Mutating a minibinder against a DUF3887 domain-containing protein

An isoleucine at the end of a helix marked the site, its greasy side chain lying where that helix gave way to a loop and a set of strands. It belonged to the target, a DUF3887 domain-containing protein from the Bacteroidota/Chlorobiota group, and facing it was a helical minibinder of 67 residues. All structures and binding outcomes here were computed, and none was measured.

The target sequence was: MKKLNLILGLIIFSAFFANTKAQTTKEALTQVLEFSKAKKFAEAAPLIAYDGTDETKKFKAAFNAKDENDLNSVKRICKKIKALVDISDSYEIGAQTEIEKDGIKWFVTEVGFKSGNQSLKTVFSFVKINDKFLLGDVD

The starting binder was: DLIKIFEKLDDESAFELVKFEVYLAINKGLSKEGRRELFSFIILFAKKFNIDPNELFLYLADYVIKE

Structure prediction before any mutation:
């Protein structure tokens, strides 16, 4: 009986786990930009760190798309991101850096939103929660 | 051209024009030429007051979205 298919299955399975476990801020940022541009706010919510009035969840969990107040917060954030994309001809995602602020480790990426010879440089800051990067600030 | 007109506006009129262009960008969309003019207006206004043009755009976008 052929054992090669089982070995190939194990190799492919291992690659899936490694790729899933290796999420980067660039991957999270790209998904947020795409969901924002497409007005897919419920899909963006799991990628955005909660920053509402519940201090126990602030920067410790994602927004919940099934909560109306959470979804409204996500919509506001995503509409601002969509505005940056919509006014641009293109954008360039910069390198990740790390800073610590107020006891939180932030993973920071600058994006250059370009129109002709001009650009606006916007800073996207992520927190890492359970091996996932969640967007916590746009500045 | 519109840049020369913008530069002759008083500060309050210039701010209202930039805010209106951001409103159009968010709610209606802008042409390619409109987007380039908006970038220019933001940069010129921000330069006049020595502020970061990115911070100005984000402030205006946030303000417009709250409406």
């Amino acid at each position: 009986m052929k054992k090669l298919n089982l070995i190939l299955g194990l190799i492919i399975f291992s690659a899936f786990f490694a790729n899933t476990k290796a999420q980067t801020t660039k991957e999270a940022l790209t998904q947020v930009l795409e969901f924002s541009k497409a007005k897919k706010f419920a899909e963006a919510a799991p990628l955005i760190a909660y920053d509402g009035t519940d201090e126990t969840k602030k920067f410790k969990a994602a927004f919940n798309a099934k909560d109306e107040n959470d979804l409204n917060s996500v919509k506001r954030i995503c509409k601002k991101i969509k505005a940056l994309v919509d006014i641009s001809d293109s954008y360039e995602i910069g390198a990740q850096t790390e800073i610590e602020k107020d006891g939180i480790k932030w993973f920071v990426t600058e994006v250059g939103f370009k129109s002709g010879n001009q650009s606006l440089k916007t800073v996207f800051s992520f927190v890492k929660i359970n091996d996932k990067f969640l967007l916590g600030d746009v500045d | 051209d519109l840049i020369k007109i913008f530069e002759k506006l008083d500060d309050e009129s210039a701010f209202e024009l930039v805010k209106f262009e951001v409103y159009l960008a968010i709610n209606k969309g802008l042409s390619k030429e409109g987007r380039r003019e908006l970038f220019s207006f933001i940069i010129l206004f921000a330069k006049k007051f020595n502020i970061d043009p990115n911070e100005l755009f984000l402030y205006l976008a946030d303000y417009v979205i709250k409406e």

That isoleucine was the target's Ile87. From the binder's third helix, Phe39 lay against it and against the target's strands, while Arg35 and Arg36 formed salt bridges with target Asp89. The fourth helix set Phe57, Leu58, Asp62 and Ile65 along the target's helix, and the second placed Ile26 on target Ala83. Each mutant was made from the running best, initially this starting binder.

The first mutation, I3V, seemed not to matter for predicted binding. Neither isoleucine nor the smaller valine made a lasting contact with the target from this spot in the first helix, and the starting binder stayed the running best.

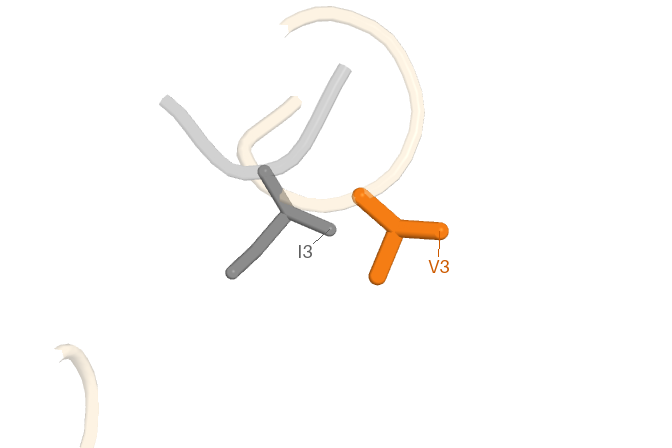
I3V, with the old side chain gray and the new one orange; target residues, blue in close-ups, were too distant to draw here. The close-ups each come from a single predicted structure, whose polar contacts are dashed; the description keeps to bonds found in a majority of the models.

After D62V, the predicted affinity was far lower. In the fourth helix, Asp62 had rested against target Lys80, and with valine there the binder could not be placed on the target with confidence. A branched, uncharged side chain was probably a poor substitute for a carboxylate beside that lysine.

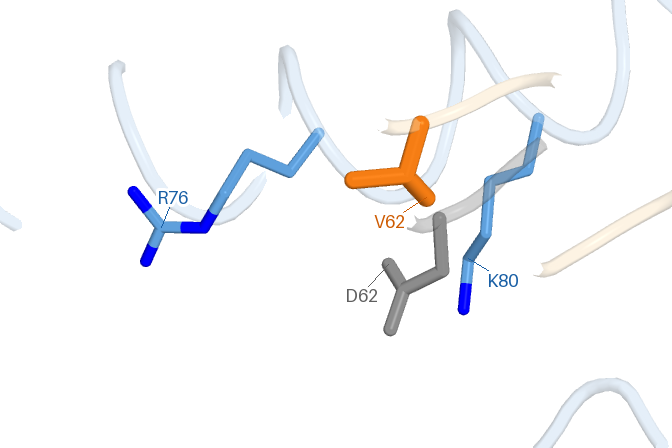
D62V beside target Arg76 and Lys80.

Following D62S, the binder was expected to bind less tightly. Serine only grazed target Lys80. It was polar, and it cost less than valine, but both replacements removed the negative charge, which suggested that the charge mattered. Asp62 stayed.

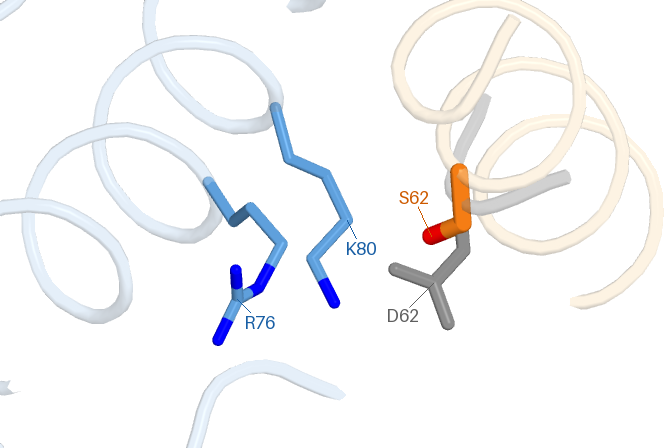
D62S with target Arg76 and Lys80.

The R36I mutant was predicted to bind less tightly than the running best. In the third helix, Arg36 had paired with target Asp89, whereas isoleucine left the position with a backbone hydrogen bond to target Ser115. That bond apparently did not repay the loss of the salt bridge.

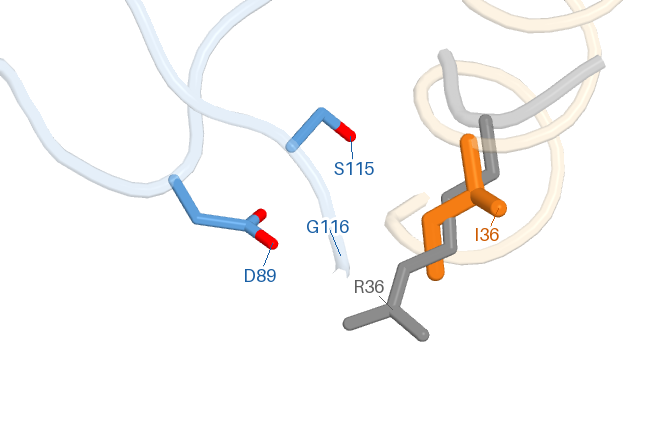
R36I near target Asp89, Ser115 and Gly116.

With R36H, P53W and K66D together, modelled affinity fell far below that of the running best. Arg36 had bridged to target Asp89, Pro53 had sat against target Leu120, and Lys66 had brushed target Arg76. No reliable arrangement emerged for the mutant. A lost charge pair or a bulky tryptophan could have been responsible, but the three mutations could not be judged separately.

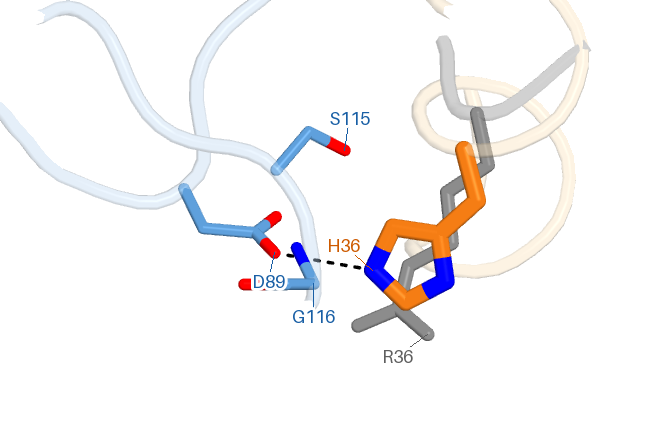
R36H with target Asp89, Ser115 and Gly116.

I65F seemed to hurt predicted binding badly. Near the end of the fourth helix, Ile65 had nestled against target Arg76, Lys79 and Lys80, whose long carbon stems offered a greasy surface beneath their charged tips. With phenylalanine the binder's placement became uncertain, perhaps because a rigid ring did not fit among them.

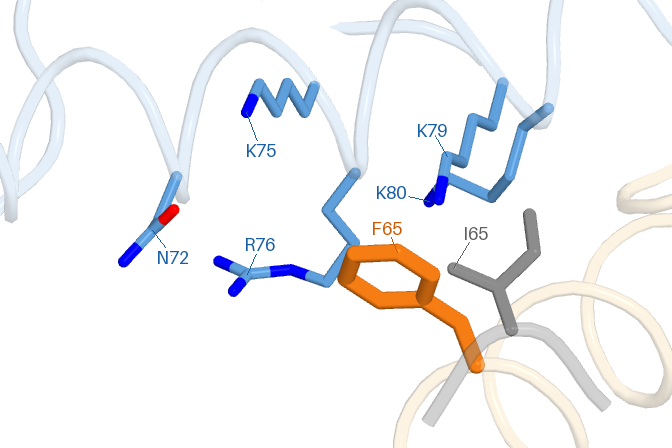
I65F among target Asn72, Lys75, Arg76, Lys79 and Lys80.

After F39H, the computed affinity was much lower. Phe39 had reached across target Ile87, Phe113, Lys114, Ser115, Gln118, Ser119 and Leu120. Histidine gained a hydrogen bond to the backbone of Ile87 but let go of Phe113, Gln118 and Ser119, and the binder's Arg36 lost its salt bridge as well. The smaller, more polar ring appeared to cover this patch too poorly.

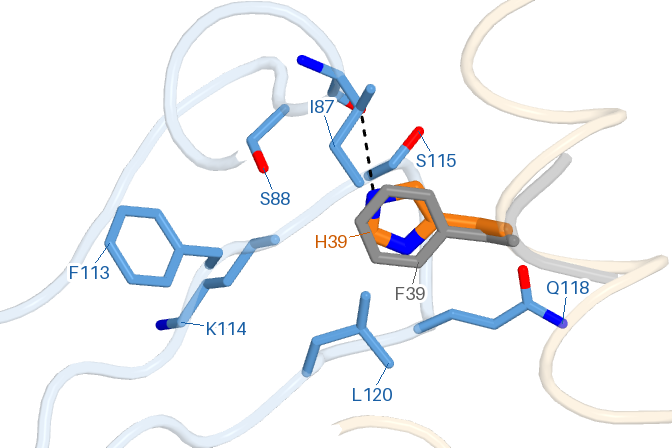
F39H against target Ile87, Ser88, Phe113, Lys114, Ser115, Gln118 and Leu120.

Following I65E, the binder was predicted to hold the target far less tightly. Glutamate offered a complementary charge to target Arg76, Lys79 and Lys80, yet it yielded no trustworthy complex. Taken with the phenylalanine result, this suggested that the position depended on the compact, nonpolar shape of isoleucine.

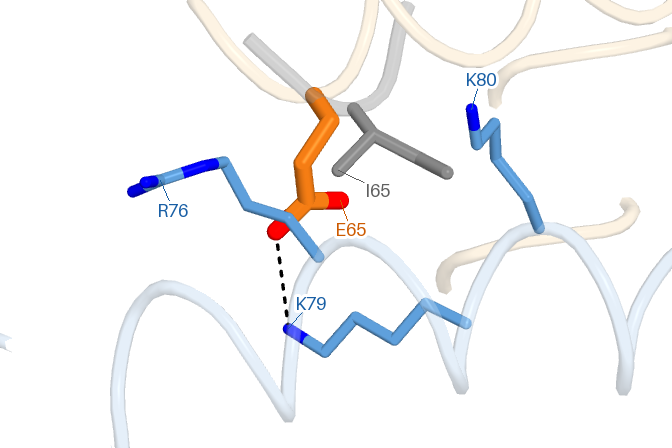
I65E facing target Arg76, Lys79 and Lys80.

The A25R mutant bound far less tightly than the running best in the prediction. Ala25, in the second helix, had only just reached target Ile87, and with arginine no dependable binding position was found. A long, charged side chain may have been hard to accommodate beside that hydrophobic residue.

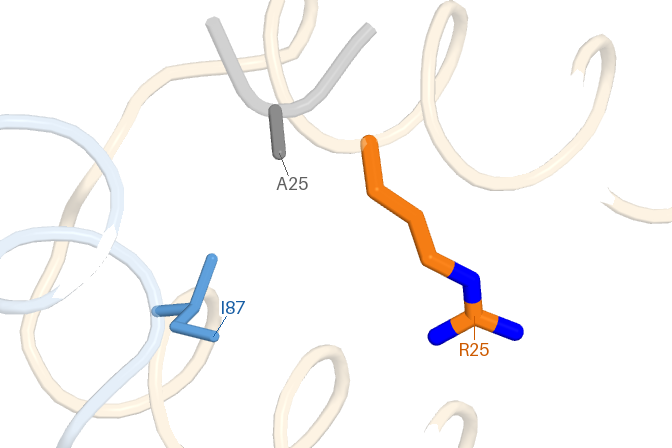
A25R, laid onto the earlier design's pose, beside target Ile87.

With F39I, predicted affinity was sharply diminished. Isoleucine kept only target Ile87, Gln118 and Leu120 from the broad footprint of phenylalanine, and the binder's Pro53 came away from Leu120. Being hydrophobic was apparently insufficient without the reach of the ring. The starting binder was still the running best.

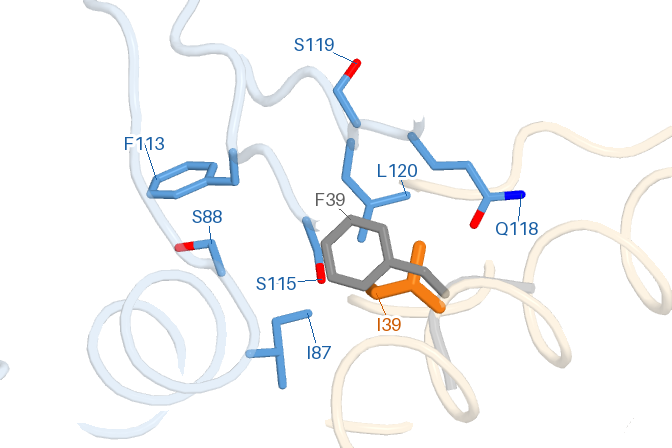
F39I with target Ile87, Ser88, Phe113, Ser115, Gln118, Ser119 and Leu120.

S13G, N54T and E55K together seemed to help predicted binding, and this mutant became the running best. Position 13 had no steady hold on the target before or after. In the fourth helix, Thr54 kept the asparagine's hydrogen bond to the backbone of target Lys121 and its packing against Lys121 and Thr122, but gave up hydrogen bonds to Thr122 and Asp139. Next door, Glu55 had held a negative charge close to target Asp139, and Lys55 now lay against that aspartate.

Elsewhere, the binder's Leu58 traded target Lys80 for Val138, and its Phe57 lost touch with target Leu120. Relief of the charge repulsion was a plausible source of the gain, although none of the three mutations was tested alone.

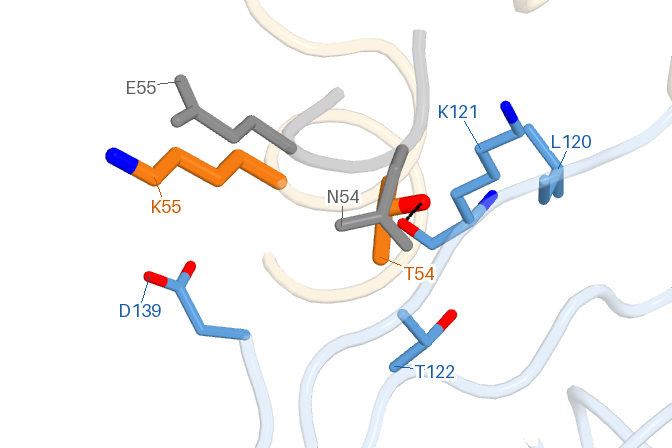
N54T and E55K beside target Leu120, Lys121, Thr122 and Asp139.

After K32R, the modelled affinity was about the same. Lysine and arginine both carried a positive charge, and both merely skimmed target Asp89 from the third helix, so the interface changed little. Lys32 was kept.

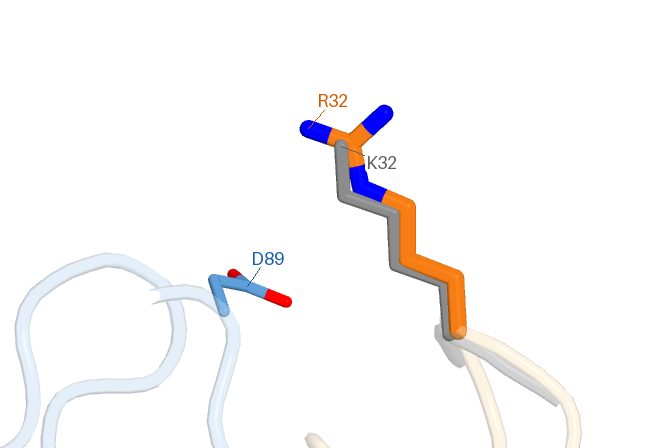
K32R near target Asp89.

Following I26R, R36K and L58M, the binder was expected to bind much less tightly. Arg26 lost the contact that isoleucine had made with target Ala83. Lys36, though still positive, lost the salt bridge to target Asp89 and the packing on Gly116, and it scarcely reached Ser115. Met58 kept target Val138 and picked up Lys80, but left Leu84 and Asp139. The binder's Asp62 and Ile65 also slipped off Lys80. With losses on three helices, no single mutation could be blamed, and none was carried forward.

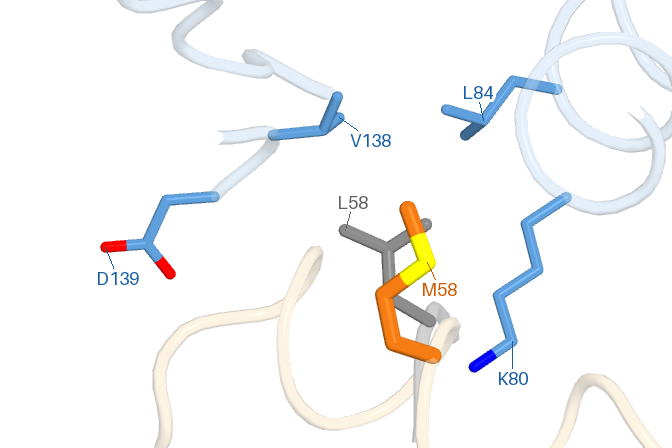
L58M among target Lys80, Leu84, Val138 and Asp139.

The I43V mutant was computed to bind less tightly than the running best. Valine, one carbon smaller, still touched target Gln118 from the third helix, but the binder's nearby Ser40 lost its hydrogen bond to that glutamine. New contacts from Phe39 to target Ser88 and from Phe57 to target Leu120 did not make up the difference. Ile43 may have helped hold the glutamine in place, and it stayed.

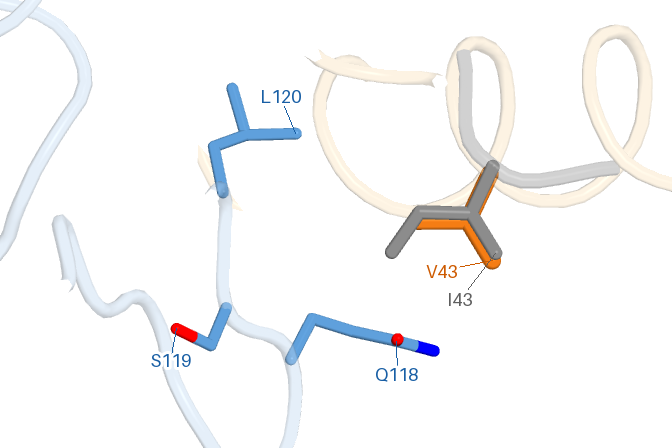
I43V beside target Gln118, Ser119 and Leu120.

With A25L, predicted affinity improved over the running best, and the mutation was carried forward. Where alanine had hardly reached target Ile87, leucine packed against both Asp86 and Ile87. Around it, the binder's Leu38 gained contact with Ile87, Phe39 reached target Ser88, and Arg35 formed a hydrogen bond to the backbone of Asp86.

In exchange, Arg35 lost its salt bridge to target Asp89, while the binder's Lys55 and Lys66 no longer packed against target Asp139 and Arg76, respectively. Since arginine at position 25 had fared so poorly, the gain probably came from filling the space beside Ile87 with a side chain that was nonpolar as well as larger.

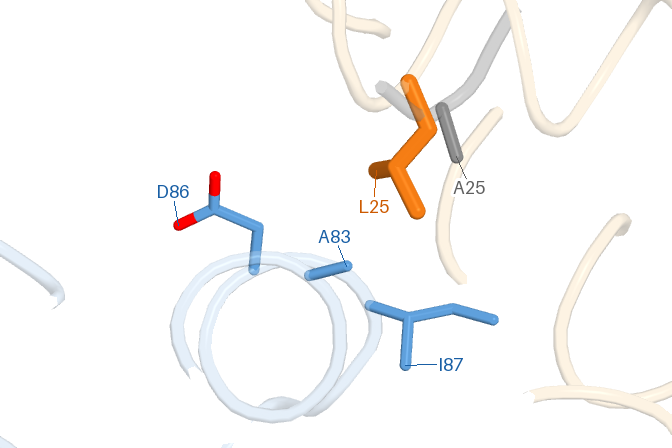
A25L with target Ala83, Asp86 and Ile87.

F41M seemed to help binding in the prediction, and this mutant became the running best. Neither phenylalanine nor methionine at this third-helix position kept up any contact with the target, so the contacts did not explain the gain. The more flexible methionine might have altered the binder's own packing, but that was conjecture.

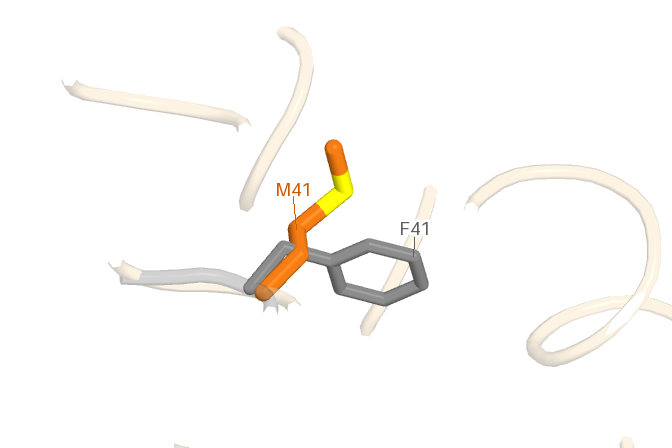
F41M, with no target residue near enough to draw.

After F39Y, I42K and K66A, the predicted affinity was far lower. Tyr39 made hydrogen bonds to the backbones of target Phe113 and Leu120, but no longer packed against Ser88, Phe113 or Ser119. Ile42 had lightly touched target Ile87 and Leu120, and lysine now brought a charged side chain against Ile87. Ala66 lost a faint contact with target Arg76. The binder's Ser40 also lost its bond to target Gln118, and its Phe57 left Leu120. Adding polar groups to a largely greasy patch may have been costly, though the mutations were not separated. None was kept.

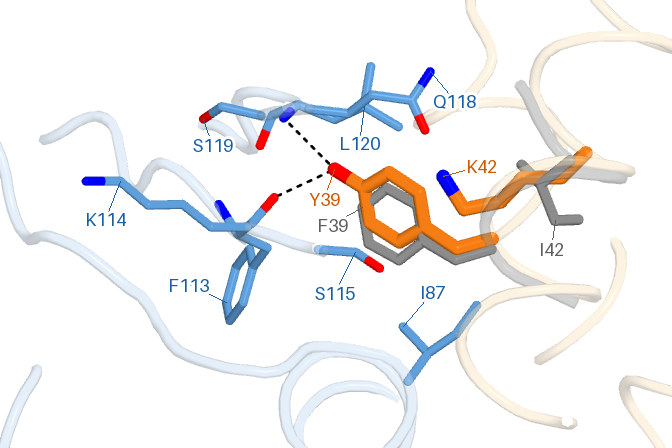
F39Y and I42K against target Ile87, Phe113, Lys114, Ser115, Gln118, Ser119 and Leu120.

The best design overall therefore carried S13G, A25L, F41M, N54T and E55K. It was predicted to bind far better than the starting binder, and its interface was modelled with confidence.

Its sequence was: DLIKIFEKLDDEGAFELVKFEVYLLINKGLSKEGRRELFSMIILFAKKFNIDPTKLFLYLADYVIKE

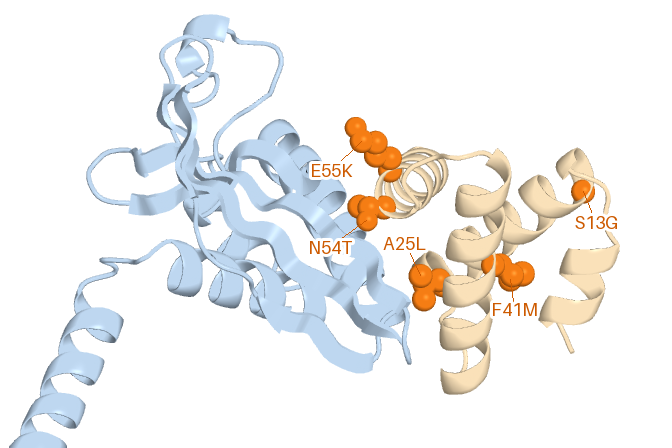
The whole final complex, with the target pale blue, the binder pale orange and the side chains that differ from the start as orange spheres.

What the predictions favored against this target was, first, nonpolar cover around its Ile87. Phenylalanine at binder position 39 spanned the target's helix and strands, and leucine at 25 lay on target Ala83, Asp86 and Ile87. The binder's Ile26, Leu38, Phe57 and Leu58 extended that surface, though none was tested alone. Isoleucine was preferred at 43, where it joined Ser40 on target Gln118, and at 65, against the target's Arg76, Lys79 and Lys80.

Around this packing, the predictions favored matched charges: arginine at 36 for target Asp89 and aspartate at 62 for target Lys80. Lysine at 55 formed a salt bridge with target Asp139 in the final model, and threonine at 54 bonded to the backbone of target Lys121, although these two were supported only as part of a combined mutant. The changes to avoid were removing the charge at 36 or 62, shrinking the side chain at 39 or 43, putting arginine at 25, and placing a bulky ring or an acid at 65. In these models, a new hydrogen bond did not rescue a mutant that gave up the Arg36 salt bridge or the broad packing of Phe39.